# Side-chain chemistry of a nanobody interface with an N-acetyltransferase domain

A binder that covers a mixed protein surface must fit against nonpolar side chains while compensating any polar groups it strips of water. The site considered here, on an N-acetyltransferase domain-containing protein, poses this problem across strands, helices and loops. The binder is a nanobody (VHH).

Target sequence: MGRVTAPEPLCSSHQLAEFVSGEVVLDDWLKQRGLKNQALGAARTFVVCKTDTKQVAGFYSLATGSVNHVEATGSLRRNMPDPIPVIILARLAVDESCRGQGLGADLLHDAVLRCYRVSKNIGVRAIMVHALTEEAKGFYLHHGFKASQTQDRTLFLKLPQ

Starting nanobody: QLQLQESGPGLVKPSETLSLTCTVSGGSISDLDYNWGWIRQPPGKGLEWIGHIYRLIARIYNPSLENRVTISVDTSKNQFSLKLSSVTAADTAVYYCARVPADTLVILEDYIDYRGQGTLVTVSS

Predicted complex (target, then binder):
Amino acid sequence: MGRVTAPEPLCSSHQLAEFVSGEVVLDDWLKQRGLKNQALGAARTFVVCKTDTKQVAGFYSLATGSVNHVEATGSLRRNMPDPIPVIILARLAVDESCRGQGLGADLLHDAVLRCYRVSKNIGVRAIMVHALTEEAKGFYLHHGFKASQTQDRTLFLKLPQ
Amino acid sequence: QLQLQESGPGLVKPSETLSLTCTVSGGSISDLDYNWGWIRQPPGKGLEWIGHIYRLIARIYNPSLENRVTISVDTSKNQFSLKLSSVTAADTAVYYCARVPADTLVILEDYIDYRGQGTLVTVSS
């Protein structure tokens, strides 16, 4: 944690050009679309930077949405409204130079805490994520997400109420 | 070759529900690499995002419309639909169905890789 800054909203002062996560689609989104989506309020992207710099070392993005009961897993829909209001964790990535030090788990923990704080003030009930790879799916499963029975690599985490 | 075709009534009375269907051919709406959604263009205005199906499971709606919008999917017919309730004259527009990359959270015009020809829906007494 001392090697990166606290999570903060993405802004134009952040240095993105050197960011390489190993997933080109995530790198390209951050570099080409992240600031525009932030300015439009379409998604809320949070970054961490290498300590004492504005060089981005990791990021995640959140948006709101809903899931109909017919598409939810049984445990997700129990005692839930229809549709189920969710926060979509659309992206989470760590720079290759920062791997192996738990930063991905730290970013996920920050995202979950932020979603929990939102849920105390508005009616969101779960986090939804789509894992780009089987390795990413394993990461989310390890952190308590549960896989959809009907969709490979789509996972949910219920938020405490 | 992927094609999207809108269908539904072109005239809707005020306070009623606008209902459109998009039929997809040459591709599958179950392809999770894409999201499927609706946009509209009111007369003399730019394109307005209505909402879309995110990764087949979730719905993401334009907040200005979300209390009136329902988007449904029927994978067996390779179709998805729009219902917009309680319409007024302000809902008169050309309505398009569209495909966008799966990482899309708000449909902007430059994100659309395929769209239908559009169908005019007029809200009038």

Residues are numbered sequentially along each chain, not by an antibody convention. All structures and mutational effects are computed, and none is measured by experiment. Each variant is made from and compared with the parent, meaning the best design up to that point.

## 1. I60S+T104W

With I60S+T104W, predicted binding falls sharply. In the binder's CDR2, Ile60 rests against target Ile88, whereas Ser60 hydrogen-bonds to the backbone of target Thr64. In CDR3, Thr104 only grazes target Arg33 and Arg91, while Trp104 lies against Arg33 and Asn37. The new contacts may not repay the lost nonpolar packing, or the indole may be too bulky; the two effects cannot be separated.

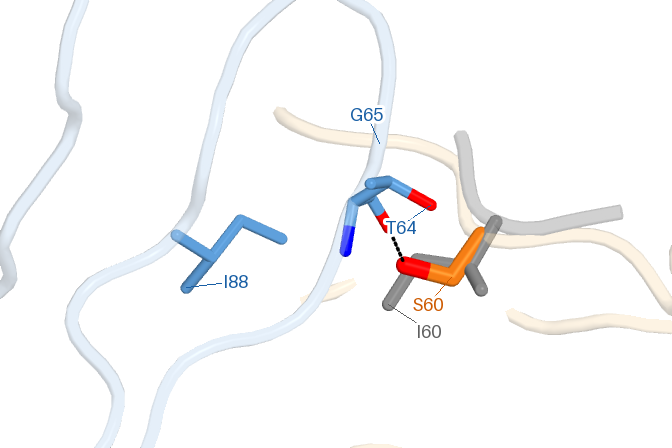
Close-up of I60S, with the old side chain in gray, the new one in orange and target Thr64, Gly65 and Ile88 in blue. Dashes in these pictures mark polar contacts in a single prediction; the description keeps to bonds found in a majority of the models.

## 2. Y54V

Y54V appears to impair modelled binding severely. Binder Tyr54, in CDR2, sits against Ile88 and Met128 on the target's strands. With valine, the nanobody cannot be placed reliably on the target. A short, branched side chain probably fails to span the hydrophobic surface that the ring covers.

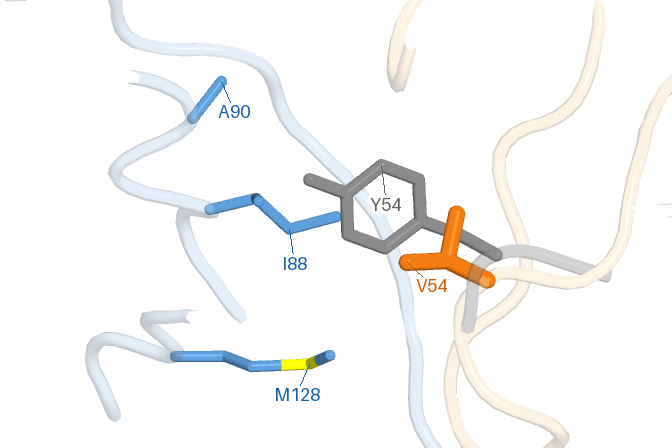
Y54V beside target Ile88, Ala90 and Met128.

## 3. Y54N

Y54N is predicted to make the nanobody bind much worse. Again, no dependable bound structure emerges. Asparagine keeps an ability to hydrogen-bond, but its small polar amide is presumably a poor substitute for an aromatic face against target Ile88 and Met128.

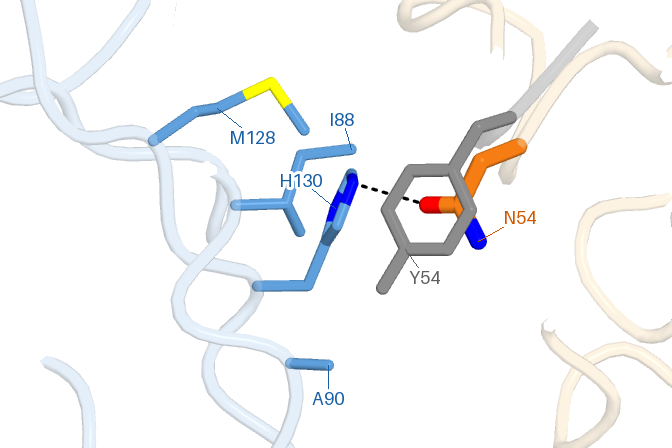
Y54N with target Ile88, Ala90, Met128 and His130.

## 4. A58I+I60V

Computed binding goes down with A58I+I60V. In CDR2, Ile58 retains alanine's contact with target Met128 and adds Gly65 and Ile88, but Val60 only brushes target Thr64 and Ile88, loosening the packing that Ile60 provides. Elsewhere, binder Arg55 loses its backbone hydrogen bond to target Gln151, and binder Leu105 and Leu108 part from target Ala63 and Lys36, respectively. Redistributing bulk within CDR2 may shift the fit of the whole interface.

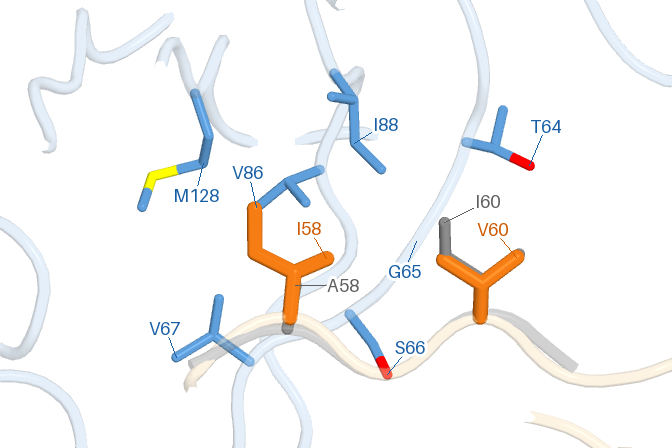
A58I+I60V among target residues including Thr64, Gly65, Ile88 and Met128.

## 5. L32F+Y54L

L32F+Y54L appears to weaken predicted binding greatly. In the parent, CDR1 Leu32 leans on target Gln151, and binder Tyr54 covers target Ile88 and Met128. The variant's placement is too uncertain to assign new contacts. Loss of the tyrosine is a plausible cause, given variants 2 and 3, although Phe32 may contribute.

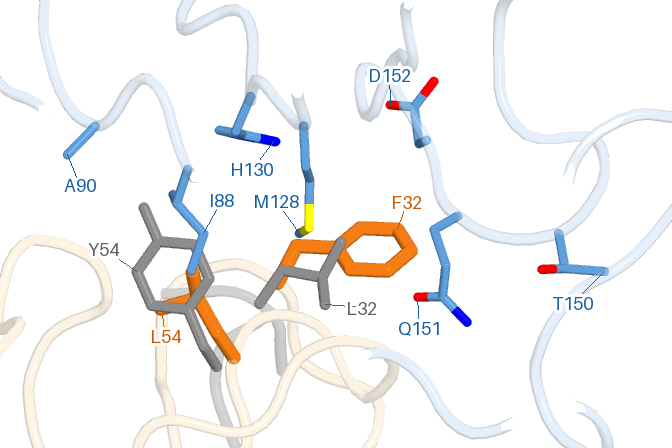
L32F+Y54L with target residues including Ile88, Met128 and Gln151.

## 6. L56K+A58L

L56K+A58L makes the nanobody a far poorer binder in the prediction. In the parent's CDR2, Leu56 skims target Glu71 and Gln151, and Ala58 abuts target Met128. Lysine could in principle pair with Glu71, but the variant yields no trustworthy complex. Crowding at position 58 would fit both this result and variant 4, though neither isolates it.

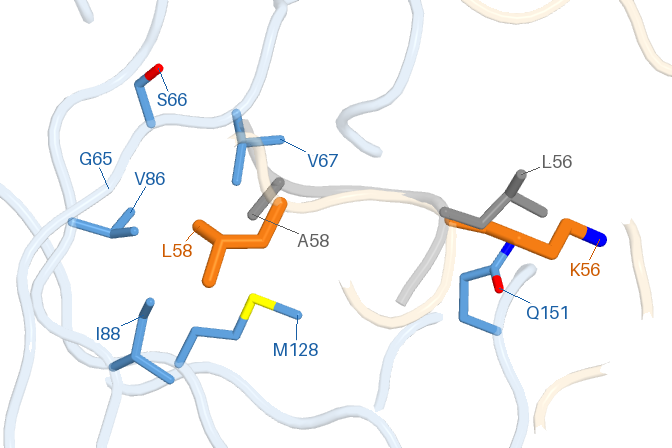
L56K+A58L with target residues including Val67, Ile88, Met128 and Gln151.

## 7. Y54L+L108S

Expected binding drops steeply with Y54L+L108S. The pair removes both the CDR2 ring that meets target Ile88 and Met128 and the CDR3 leucine that meets target Lys36 and Leu40. No reliable binding geometry remains. Both variants carrying Leu54 fare badly, which suggests that an aliphatic group cannot replace the tyrosine, but each carries a second mutation.

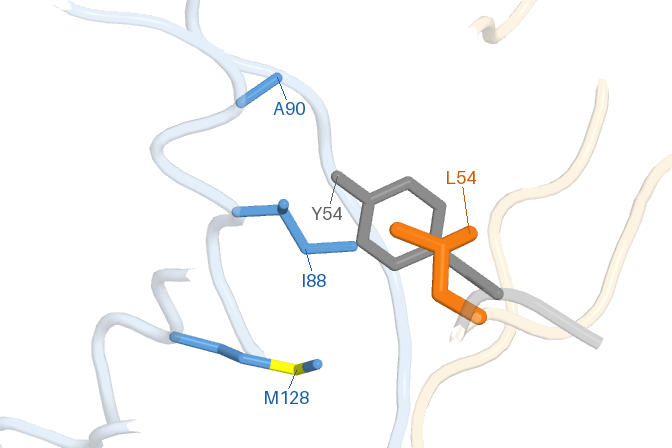
Y54L near target Ile88, Ala90 and Met128.

## 8. Y54W

Y54W appears to do great harm to computed binding. Binder Trp54 keeps the tyrosine's contacts with target Ile88 and Met128 and also reaches His130, so the contacts alone do not explain the loss. The position may require the particular size, shape or hydroxyl group of tyrosine, beyond aromatic character.

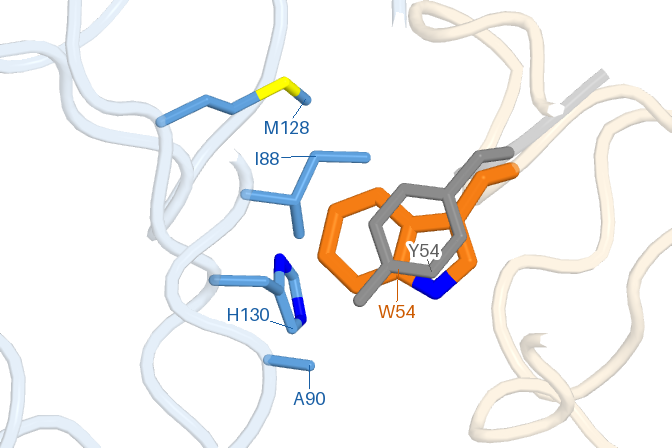
Y54W beside target Ile88, Ala90, Met128 and His130.

## 9. L108I

L108I leaves the nanobody's predicted binding about the same. Binder Leu108 lies against Lys36 and Leu40 on a target helix, while Ile108 makes only glancing contact with Leu40. Since this packing can loosen at little cost, it probably contributes little. The starting design remains the parent.

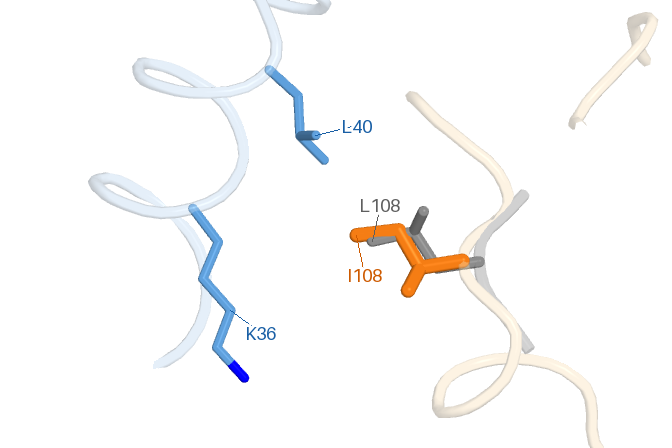
L108I with target Lys36 and Leu40.

## 10. L108E

With L108E, predicted binding goes up. In place of leucine's packing against target Lys36 and Leu40, binder Glu108 forms a salt bridge with target Arg33 and a hydrogen bond to Asn37. Pro63 in the binder's framework also gains contact with target Ala42. A carboxylate seems to suit this basic, polar helix face better than either leucine or isoleucine. The variant becomes the parent.

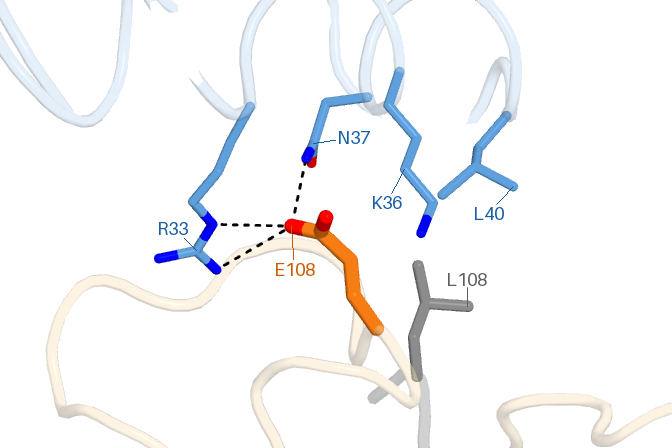
L108E with target Arg33, Lys36, Asn37 and Leu40.

## 11. D103L

D103L appears to impair modelled binding heavily. CDR3 Asp103, paired with target Arg33 in the starting design, makes both a salt bridge and a backbone hydrogen bond to target Arg91 in the current parent. Leu103 keeps the backbone bond and settles against target Val25 and Leu26, while binder Leu105 gains contact with Arg91. The added packing apparently cannot make up for removing a negative charge near these arginines.

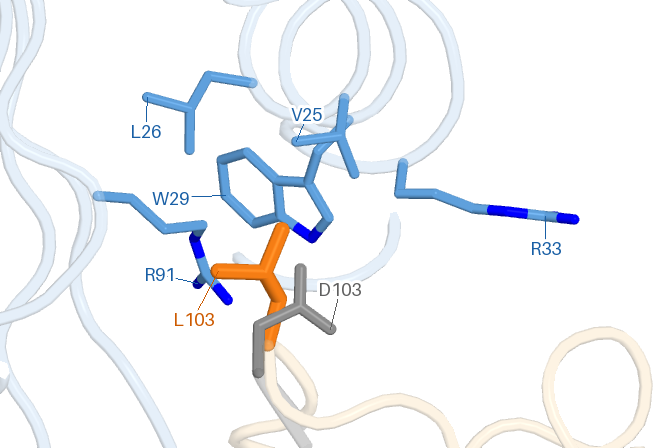
D103L among target Val25, Leu26, Trp29, Arg33 and Arg91.

## 12. R59Y+V106M

R59Y+V106M is expected to make the nanobody bind worse. In CDR2, Tyr59 preserves the main-chain hydrogen bond with target Ser66 but trades arginine's salt bridge to target Glu71 for packing against Asn68. In CDR3, Met106 meets target Leu40 and Ala42, as valine does.

Elsewhere, binder Trp49 and Pro63 lose contact with target Ala42, binder Ile57 exchanges target Val67 for Phe156, and binder Glu108 gains packing and a salt bridge with target Lys36. The cost could come from the missing Glu71 pairing or from methionine displacing the framework.

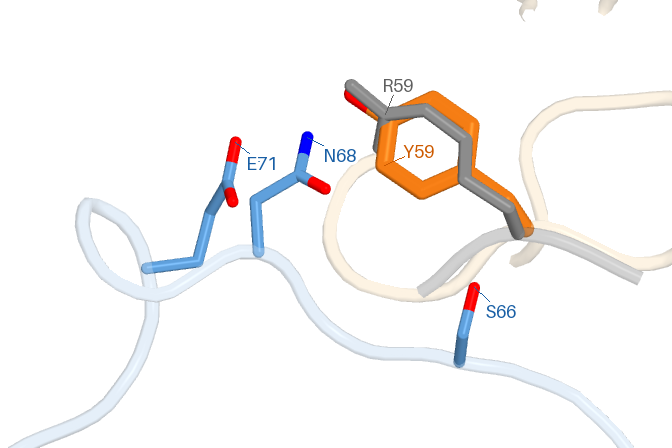
R59Y beside target Ser66, Asn68 and Glu71.

## 13. Y54P+D103G

Computed binding falls far below the parent's with Y54P+D103G, and the complex cannot be modelled with confidence. The binder loses its ring against target Ile88 and Met128 together with its carboxylate beside target Arg91. Either loss could be enough, and proline's rigidity or glycine's flexibility may also disturb the loops.

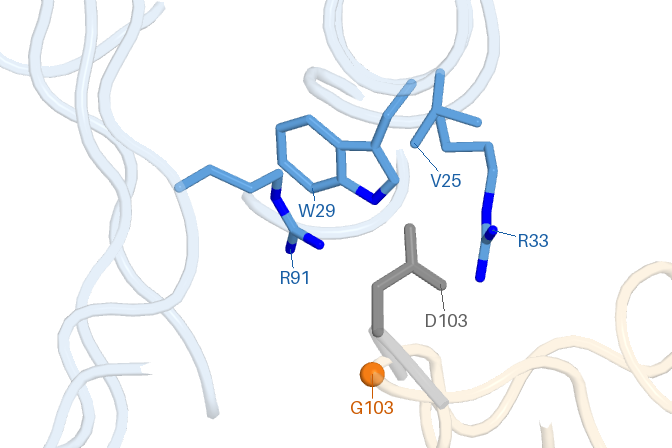
D103G, with the variant laid onto the earlier design's pose, near target Val25, Trp29, Arg33 and Arg91.

## 14. Y54G

Y54G appears to reduce predicted binding drastically. Glycine leaves this CDR2 position with no side chain to offer target Ile88 and Met128, and the nanobody finds no well-defined orientation. A gap at the interface and a more mobile backbone are both plausible causes.

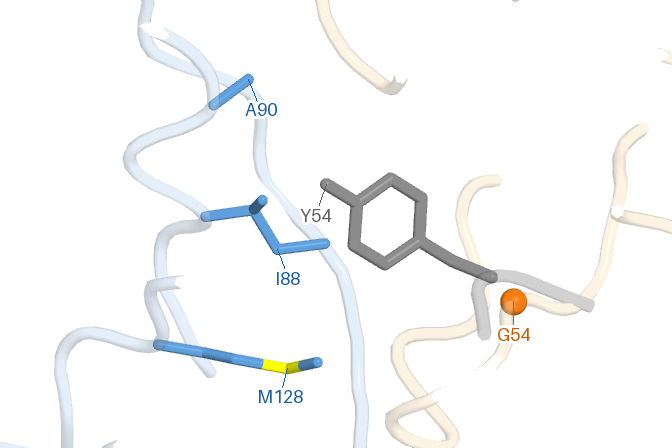
Y54G, superimposed on the earlier design's pose, with target Ile88, Ala90 and Met128.

## 15. Y111D

Y111D is predicted to make the nanobody bind better. CDR3 Tyr111 lies against target Arg33, whereas Asp111 forms a salt bridge with it. Binder Glu108 gives up its own bridge to Arg33 and instead packs and pairs with target Lys36, and binder Ile57 gains contact with target Phe156. The benefit probably comes from giving each of these basic helix residues an acidic partner. Y111D is carried forward alongside L108E.

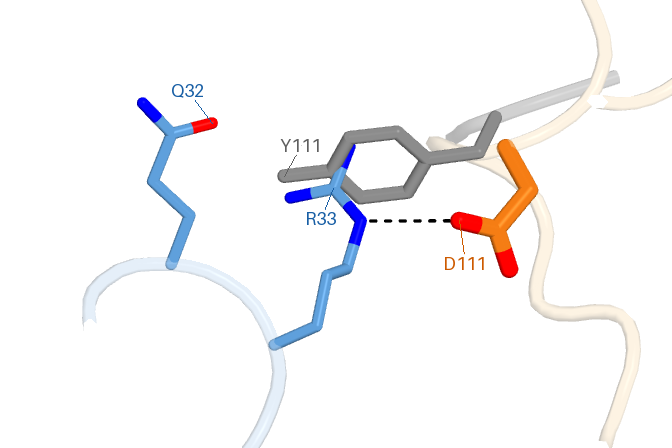
Y111D beside target Gln32 and Arg33.

## 16. L32G+L56I

Modelled binding rises with L32G+L56I. In CDR1, Gly32 gives up leucine's packing against target Gln151 and has no lasting contact with the target. In CDR2, Ile56 sits against that glutamine, which Leu56 only grazes. Binder Arg55 loses its backbone hydrogen bond to target Gln151 and gains a hydrogen bond to target His130. Removing bulk from CDR1 may let CDR2 seat more favorably, but neither mutation can be credited alone. Both are retained.

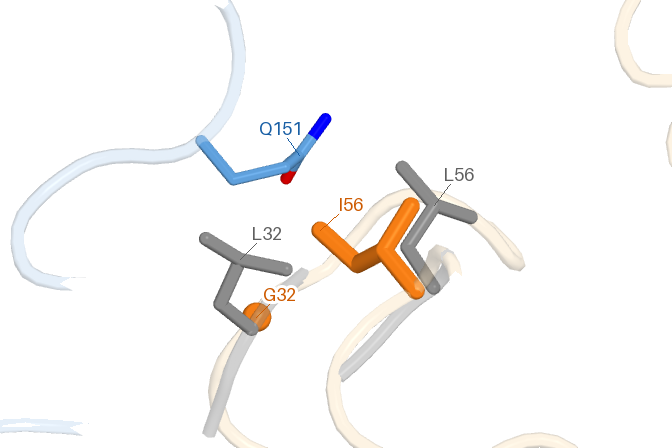
L32G+L56I around target Gln151.

## The final design

The best design overall is L32G+L56I+L108E+Y111D. It is predicted to bind far better than the starting nanobody, and its interface is modelled with confidence.

Final sequence: QLQLQESGPGLVKPSETLSLTCTVSGGSISDGDYNWGWIRQPPGKGLEWIGHIYRIIARIYNPSLENRVTISVDTSKNQFSLKLSSVTAADTAVYYCARVPADTLVIEEDDIDYRGQGTLVTVSS

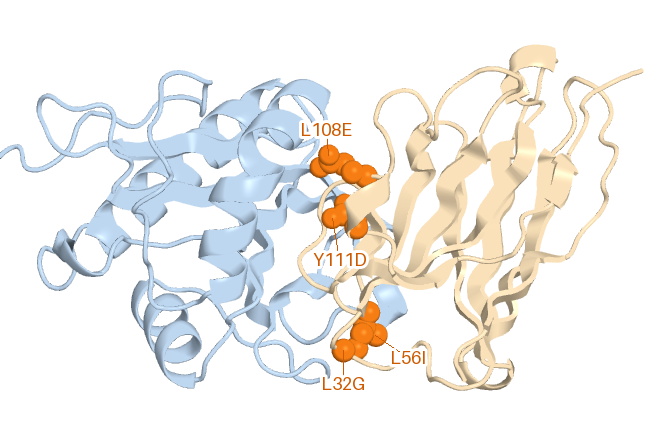
The whole final complex, with the target in pale blue, the binder in pale orange and side chains that differ from the start as orange spheres.

## What this target wants from a binder

Against the target's strands, the predictions favor a closely fitted, largely nonpolar CDR2. Binder Tyr54 covers target Ile88 and Met128, supported by Ile57, Ala58 and Ile60. Around them, binder Arg55 hydrogen-bonds to target His130, the backbone of binder Arg59 pairs with target Ser66, and binder Ile56, favored together with Gly32, meets target Gln151.

Near target Arg33, Lys36 and Arg91, the predictions favor acidic CDR3 side chains: Asp103, Glu108 and Asp111. The last two form salt bridges in the final model, where Asp103 shows only its backbone hydrogen bond. Binder Leu105 and Val106 add nonpolar contacts with nearby target alanines.

The clearest changes to avoid are replacing binder Tyr54, even with tryptophan, and exchanging Asp103 for a hydrophobic residue. Enlarging Ala58, shortening Ile60 and replacing Arg59 also look unfavorable, although that evidence comes only from paired mutations. At this site, matching shape and charge does more for predicted binding than adding contacts.